# Designing a nanobody against Pontimonas thioredoxin

The target is thioredoxin from Pontimonas: MPVTITLIGKPGCHLCDDARAVIAEVADDALDVEFDEVSLDDNPLWSELYGELIPVVLVNGKELAHWRVDKKELSHAVNTALAEAS

The starting nanobody, numbered sequentially along its chain: EVQLVESGGGLVQPGGSLRLSCTTSTSSYILNVAGWYRQAPGKQRELVASIDSRGKTDYADSMKGRFTISRDNARNTVFLEMNNLTTEDTAVYYCNALFPDGGGTILLYWGQGTQVTVSS

Predicted structure:
């Protein structure tokens, strides 16, 4: 069962671009990892409530970090989730 | 953990109506925002409607006033009433929800989806 990394963010957001790069590195190193992005531009109610917190990075639906995500921390969370799924 | 369960999908003729339900498995979290999305084969997932804890709603322009989102907080359930359906509404419909947990951590969960097929 794949582990999903989710980014809540928006286009034109520099911190979101940084987070996407970290996610891409972690996802490239593992099988059975999926990436899903949800944009605040597509959901105005989310923007009202969470616009100050983006980017939010979640692993299997639970927030790991917001604003900045550390590669080691994300890799650890993903690997832990993969082990639990097997 | 939290599960979202959709129901109410099915086969319906053009012009028909359906009511979708999305129920959360827990009352321990305050449902902050919930939404209905849809994805047709070969297309990107798109927002249909969303509703927040205050009852404020937002609808995609393509729904043209045909869909209504509502919520019943006592039953932890969100509804999507769909009227005057066309074949272009055929898709898998997903609900999602965002929750604040007690420590301020954001939770985002999706349901598994319910198929809506509009065909004569």
């Amino acid at each position: 069962m794949p582990v999903t990394i989710t980014l809540i963010g928006k286009p034109g957001c520099h911190l979101c671009d940084d987070a996407r790069a970290v996610i891409a590195e972690v996802a490239d190193d593992a099988l059975d990892v999926e990436f899903d992005e949800v944009s605040l531009d597509d959901n105005p109610l989310w923007s009202e409530l969470y616009g100050e917190l983006i980017p939010v990075v979640l692993v299997n639906g639970k927030e790991l970090a917001h604003w900045r995500v550390d590669k080691k921390e994300l890799s650890h969370a993903v690997n832990t989730a993969l082990a639990e799924a097997s | 953990e939290v599960q979202l369960v959709e129901s109410g999908g099915g086969l319906v003729q053009p012009g028909g109506s359906l009511r979708l339900s999305c129920t959360t498995s827990t009352s321990s979290y305050i449902l902050n925002v919930a939404g209905w999305y849809r994805q047709a084969p070969g297309k990107q997932r798109e927002l249909v409607a969303s509703i927040d804890s205050r009852g404020k709603t937002d609808y995609a322009d393509s729904m043209k006033g045909r869909f209504t989102i509502s919520r019943d907080n006592a039953r932890n359930t969100v509804f999507l009433e769909m009227n005057n359906l066309t074949t272009e509404d055929t898709a898998v419909y997903y609900c999602n929800a965002l929750f604040p947990d007690g420590g301020g951590t954001i939770l985002l969960y999706w349901g598994q989806g319910t198929q809506v097929t509009v065909s004569s």

Every structure and outcome described here is a computed prediction, and none has been checked in the laboratory.

1. Thr105Ile/Leu108Ile is predicted to bind far more weakly than the starting nanobody, which remains the current lead. Both positions lie in the binder's CDR3 loop. Thr105 rests against the target's Lys62 and Glu63, while Leu108 meets the target's Ile8 and Trp46 and forms a backbone-to-backbone hydrogen bond with its Gly61. The new design cannot be placed on the target with confidence, so its contacts are unknown. Isoleucine branches closer to the backbone than leucine and may fit poorly at 108, but either substitution could be responsible.

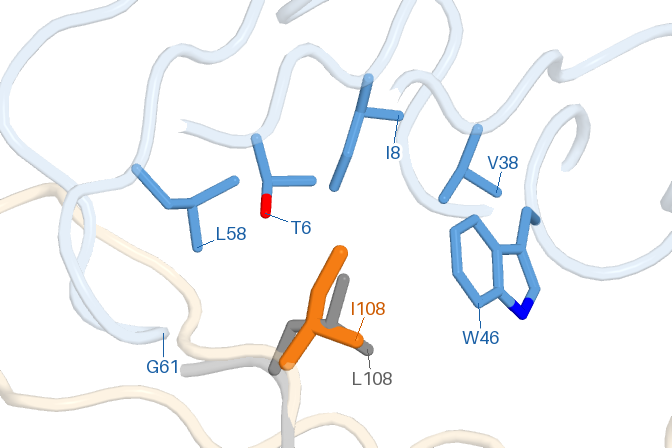
Leu108Ile laid onto the starting pose near target Ile8, Trp46 and Gly61, with the old side chain gray, the new one orange and target residues blue. Here and below, any dashes link polar atoms that lie close in one sampled model; the text goes by what most predictions agree on, which may be fewer bonds.

2. With Val33Ile/Thr105Gly, predicted affinity is higher, and this design becomes the current lead. In CDR1, Val33 lies against Trp46 and Leu49 on a target helix. Isoleucine, one carbon larger, keeps both and also reaches the target's Leu45. In CDR3, glycine gives up the packing of Thr105 and only grazes target Glu63. The binder's Leu47 and Ser50 also lose their contacts with target Asn43. Fuller coverage of the hydrophobic helix face plausibly outweighs these losses, although the flexibility of glycine could contribute too.

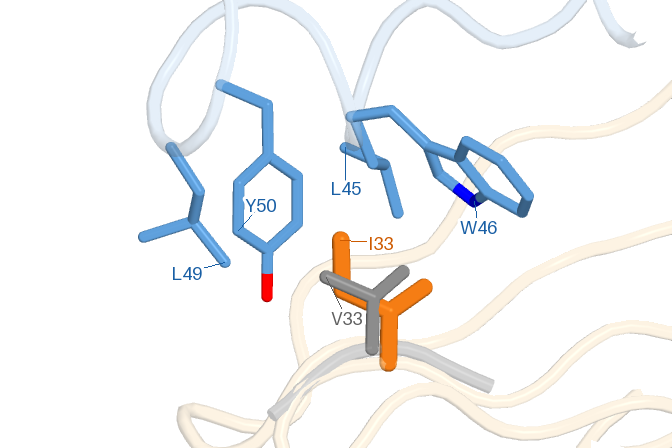
Val33Ile beside target Leu45, Trp46, Leu49 and Tyr50.

3. Ser28Gly/Lys56Thr leaves computed binding essentially unchanged, and neither substitution is kept. Position 28 in CDR1 makes no lasting contact with the target as either serine or glycine. In CDR2, Lys56 leans on target Leu45, which the shorter threonine hardly reaches. That packing seems to be worth little in the current lead.

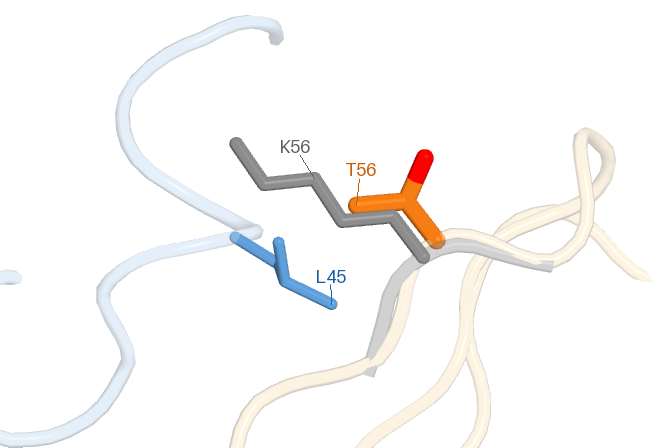
Lys56Thr next to target Leu45.

4. Computed binding goes down with Lys56Thr/Leu107Ala, so the current lead stands. Thr56 again draws back from target Leu45. In CDR3, alanine still touches target Lys62, as Leu107 does, but offers only a methyl group to that lysine's long hydrocarbon stem. Since Lys56Thr is tolerated in design 3, the smaller side chain at 107 is the likelier cause.

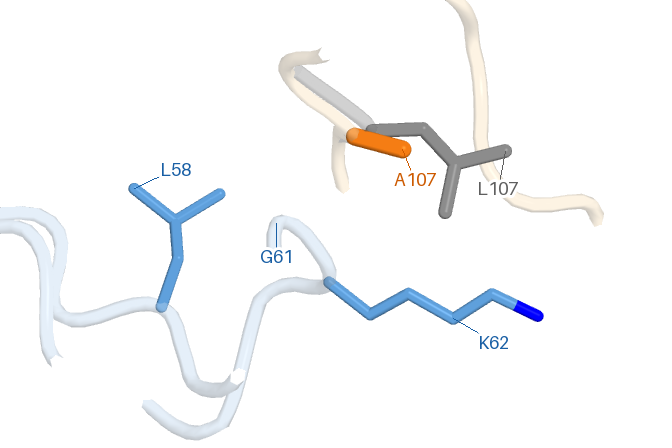
Leu107Ala with target Leu58, Gly61 and Lys62.

5. Lys56Phe/Gly105Arg is far inferior by the score and is discarded. In the current lead, Lys56 contacts target Leu45 and Gly105 skims target Glu63; for the new design, no reliable pose emerges. One might expect phenylalanine to suit the leucine and arginine to pair with the glutamate. Both add bulk, however, and the arginine would also bring positive charge near target Lys62. Crowding or repulsion is possible, though neither is established.

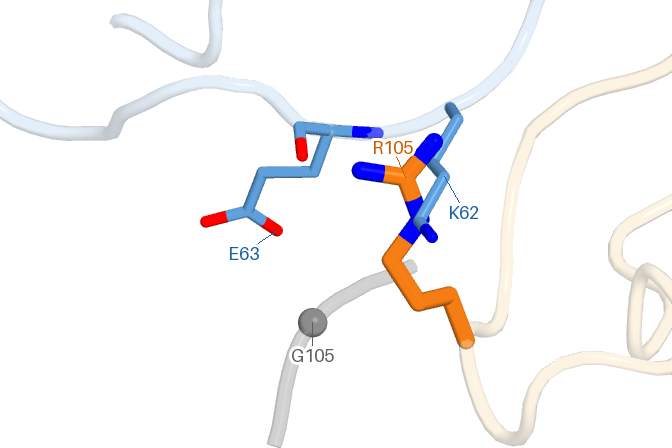
Gly105Arg laid onto the current lead's pose beside target Lys62 and Glu63.

6. Predicted affinity is much lower for Ile51Tyr/Asp58Met, and the current lead is retained. Both positions belong to CDR2, where Ile51 just brushes target Leu45 and Asp58 sits against target Pro44 and Leu45. The substituted nanobody has no dependable placement. Position 51 usually points into the body of an antibody domain, so a large tyrosine might distort the loop, but the loss of Asp58 could matter as well.

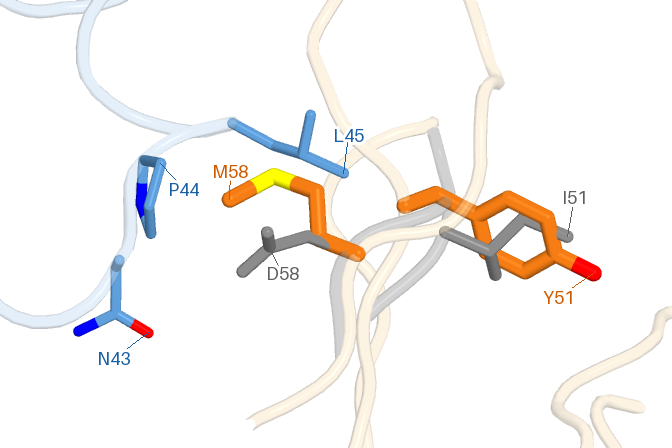
Ile51Tyr/Asp58Met overlaid on the current lead's pose near target Asn43, Pro44 and Leu45.

7. Asp58Leu/Leu107Tyr is predicted to bind much more weakly and is not adopted. Leu58 keeps the aspartate's contacts with target Pro44 and Leu45 and adds Asn43, while Tyr107 lies against target Lys62 as the leucine does. The binder's Leu47 even regains its packing against target Asn43, and Ser50 its hydrogen bond to that residue. These contacts do not explain the drop, a reminder that touching more of the target need not improve a design.

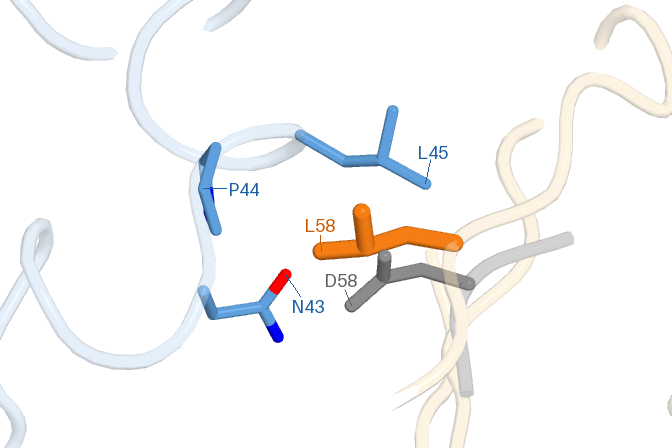
Asp58Leu alongside target Asn43, Pro44 and Leu45.

8. With Ser50Leu/Ile106Phe, computed binding goes down sharply, leaving the current lead in place. Ser50 in CDR2 makes only glancing contact with target Leu45. Ile106 in CDR3 is far more engaged: its side chain nestles against target Tyr50 and Val56, and its backbone hydrogen-bonds to target Glu63, including a main-chain pairing. The new pose is too uncertain to read. A rigid phenyl ring might push the paired backbones apart, though leucine may also be too large at binder position 50.

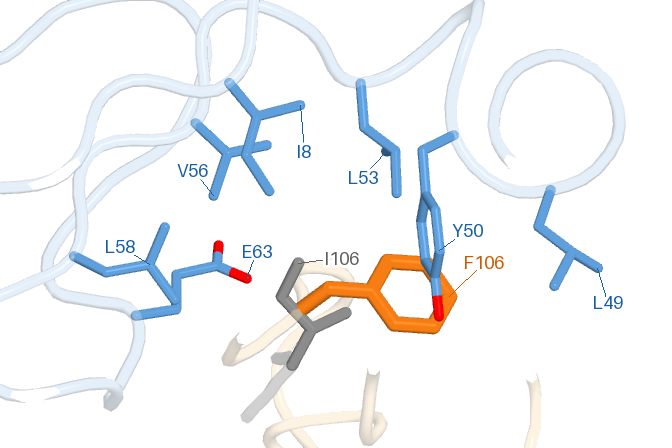
Ile106Phe laid onto the current lead's pose among target Tyr50, Val56, Leu58 and Glu63.

9. Ile106Gly/Leu107Ala has far lower predicted affinity and is set aside. It removes the side chain that meets target Tyr50 and Val56 and trims the one beside target Lys62, and no trustworthy pose results. Glycine can still make backbone hydrogen bonds in principle, but it buries little surface and loosens the chain. This stretch of CDR3 probably needs hydrophobic side chains to hold it along the target strand.

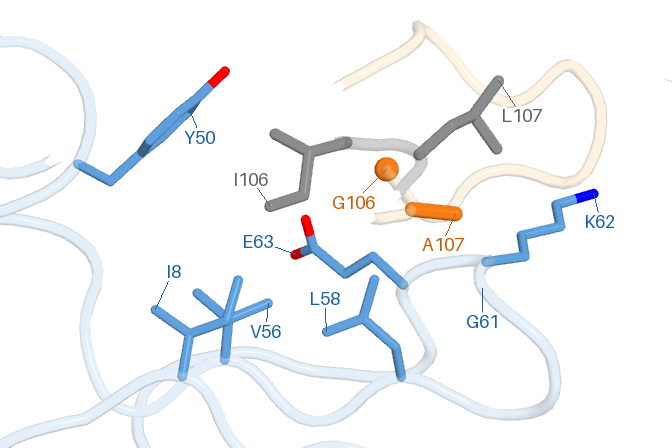
Ile106Gly/Leu107Ala overlaid on the current lead's pose near target Tyr50, Val56, Lys62 and Glu63.

10. By the score, Ser50Glu/Leu108Ile is greatly inferior, and the current lead carries on. Before the change, Ser50 lightly touches target Leu45, and Leu108 lies against target Trp46 while pairing its backbone with target Gly61. Afterward, the contacts cannot be assigned with confidence. Leu108Ile also appears in design 1, which strengthens the suspicion that leucine's shape matters here. It is not tested alone, however, and a charged glutamate near target Leu45 could be costly too.

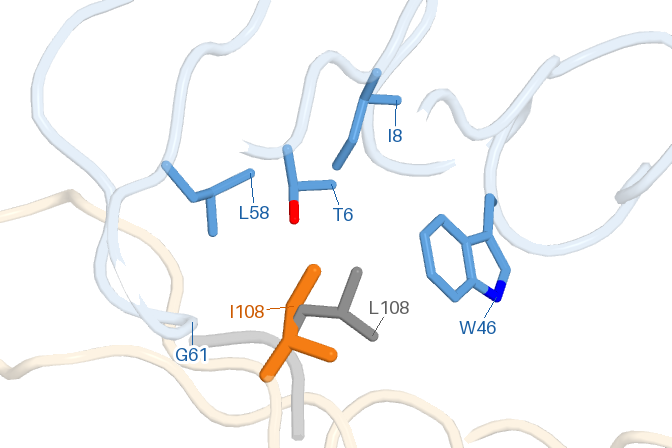
Leu108Ile with target Ile8, Trp46, Leu58 and Gly61.

11. Leu98Met/Ile106Leu is predicted to bind more weakly, so the pair is not kept. In CDR3, Met98 meets target Trp46 and Tyr50 just as Leu98 does. Leu106 preserves the packing against target Tyr50 and Val56 and the hydrogen bonds to Glu63. With the same partners throughout, the contacts offer no explanation. One possibility is that the more flexible methionine fits the aromatic rings less snugly.

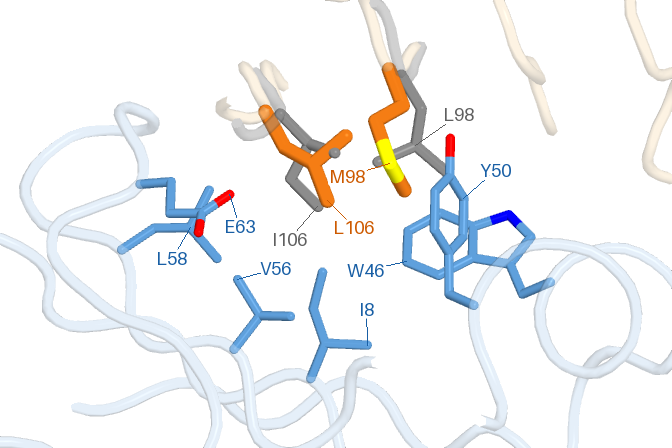
Leu98Met/Ile106Leu facing target Trp46, Tyr50, Val56 and Glu63.

12. For Asn32Leu/Leu107Tyr, predicted affinity is lower, and the current lead is unchanged. Asn32 in CDR1 hydrogen-bonds to target Tyr50. Leucine is similar in size but has no polar group for that bond, and it only skims target Leu49 and Tyr50. Tyr107 stays against target Lys62, while the neighboring binder residue Ile106 loses touch with target Val56. The missing hydrogen bond is a reasonable explanation, but Leu107Tyr, also present in design 7, may share the blame.

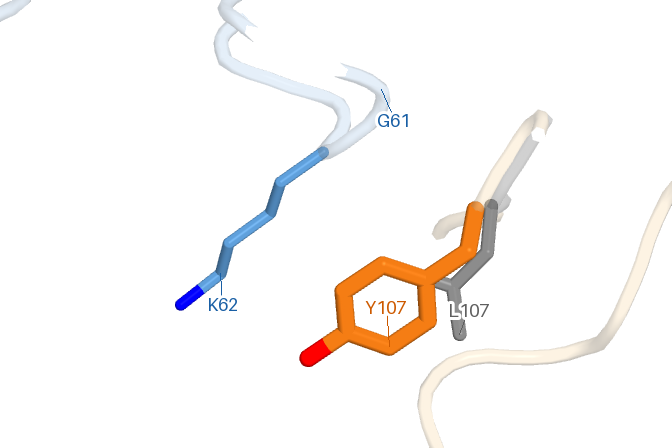
Leu107Tyr beside target Gly61 and Lys62.

13. Computed binding goes down steeply with Asn32Pro/Ile51Leu, and neither substitution is carried forward. No reliable pose is available, but proline's side chain cannot reproduce the hydrogen bond from Asn32 to target Tyr50, and its ring could reshape CDR1 right beside Ile33. Ile51Leu looks milder, at a position that hardly reaches target Leu45, though its effect cannot be separated out.

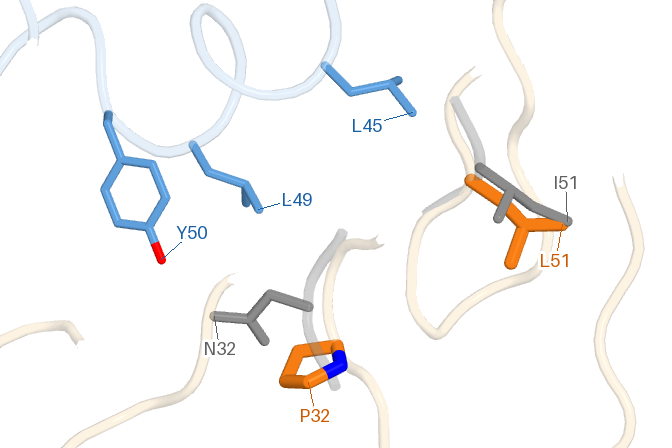
Asn32Pro/Ile51Leu with target Leu45, Leu49 and Tyr50.

14. Pro100Thr/Ile106Leu is predicted to bind more tightly and becomes the current lead. Position 100 in CDR3 has no persistent target contact before or after. Leu106 keeps the hydrogen bonds to target Glu63 and the contact with target Tyr50, and now rests against Glu63 in place of Val56. Ile106Leu is also part of the inferior design 11, so it does not guarantee a gain. Replacing the rigid proline may let the loop settle more comfortably, perhaps in concert with the leucine.

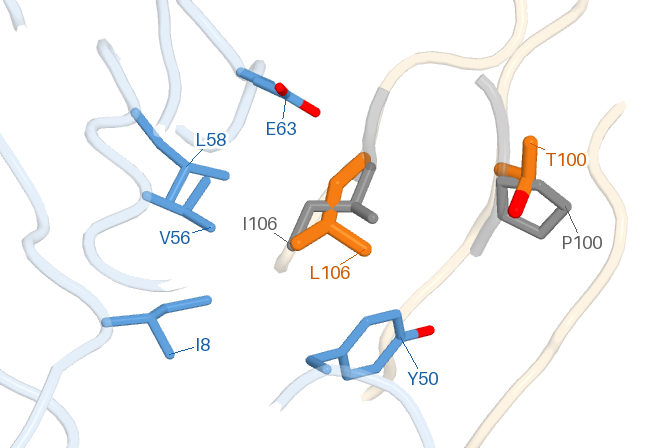
Pro100Thr/Ile106Leu shown with target Tyr50, Val56, Leu58 and Glu63.

15. Ser28Gly/Lys56Thr, now applied to the new lead, is inferior by the score and is dropped. Position 28 still makes no steady contact. In this lead, however, Lys56 forms a salt bridge with target Glu48 as well as lying against Leu45. Threonine loses the charge pair and retains only a faint touch on Leu45. The lead used for design 3 has no such bridge to lose, which may be why the same substitutions are neutral there.

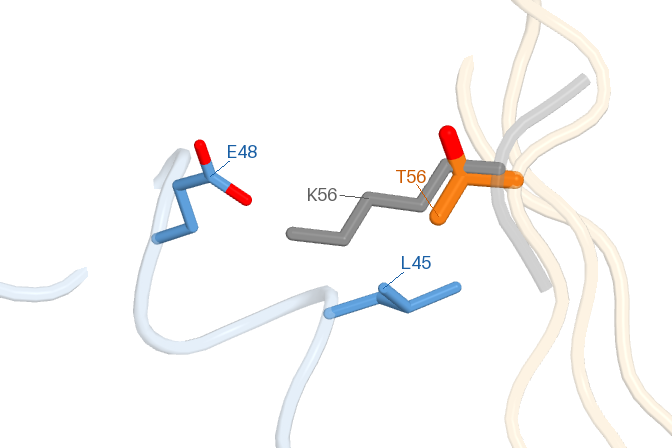
Lys56Thr near target Leu45 and Glu48.

16. Lys56Thr/Leu107Ala gives lower predicted affinity on this background too, and the current lead holds. Thr56 again forfeits the salt bridge to target Glu48. Ala107 leaves target Lys62 and merely grazes the target's Leu58 and Gly61. The binder's Leu106 picks up contact with target Val56, but this apparently does not make up for shortening the other side chains.

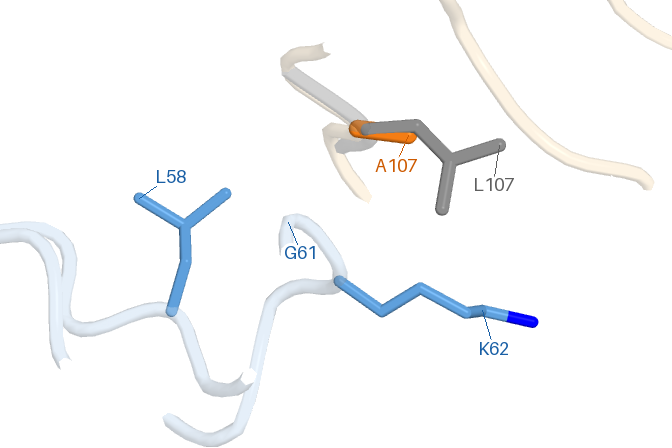
Leu107Ala beside target Leu58, Gly61 and Lys62.

The best overall is design 14, which carries Val33Ile/Pro100Thr/Thr105Gly/Ile106Leu. Its predicted affinity is far higher than that of the starting nanobody, and its interface is modelled with confidence.

Its sequence: EVQLVESGGGLVQPGGSLRLSCTTSTSSYILNIAGWYRQAPGKQRELVASIDSRGKTDYADSMKGRFTISRDNARNTVFLEMNNLTTEDTAVYYCNALFTDGGGGLLLYWGQGTQVTVSS

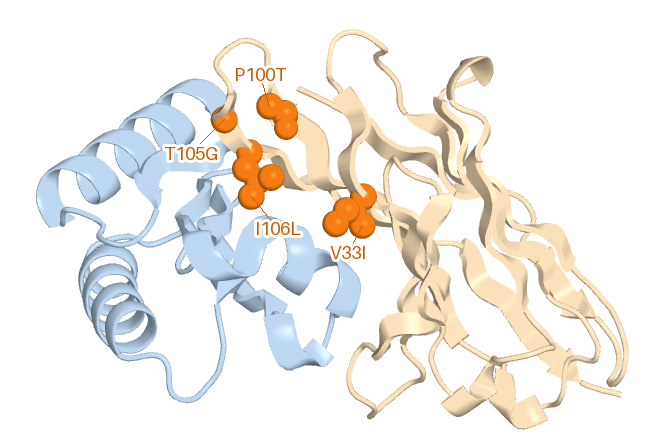
The whole final complex, with the target pale blue, the binder pale orange and the side chains that differ from the start as orange spheres.

For this thioredoxin, the predictions favor a binder that covers the target's helical patch of Leu45, Trp46, Leu49 and Tyr50 with medium-sized aliphatic side chains: isoleucine at binder position 33 and leucine at 98, 106 and 108. They also favor a CDR3 whose backbone pairs with target Glu63 and Gly61 through positions 106 and 108, with Leu107 against target Lys62. Gly105 and Thr100 belong to the preferred loop, though each arrives with a partner substitution and its own contribution is unknown.

Around this center, the favored design keeps polar side chains. Binder Asn32 and framework Tyr37 hydrogen-bond to target Tyr50 and Asn43, respectively, and binder Asp58 sits against target Pro44 and Leu45. Positive charges meet the target's acids, with framework Arg45 pairing with Asp36, and Arg54 and Lys56 with Glu48.

The predictions disfavor designs that put aromatic rings at binder positions 51, 56, 106 or 107, enlarge 50 or 105, shrink 106 or 107, place isoleucine at 108, or make 32 or 58 nonpolar. They also argue against shortening Lys56 where it forms its salt bridge. Because these warnings all come from paired substitutions, each is firmer for the pair than for either position alone.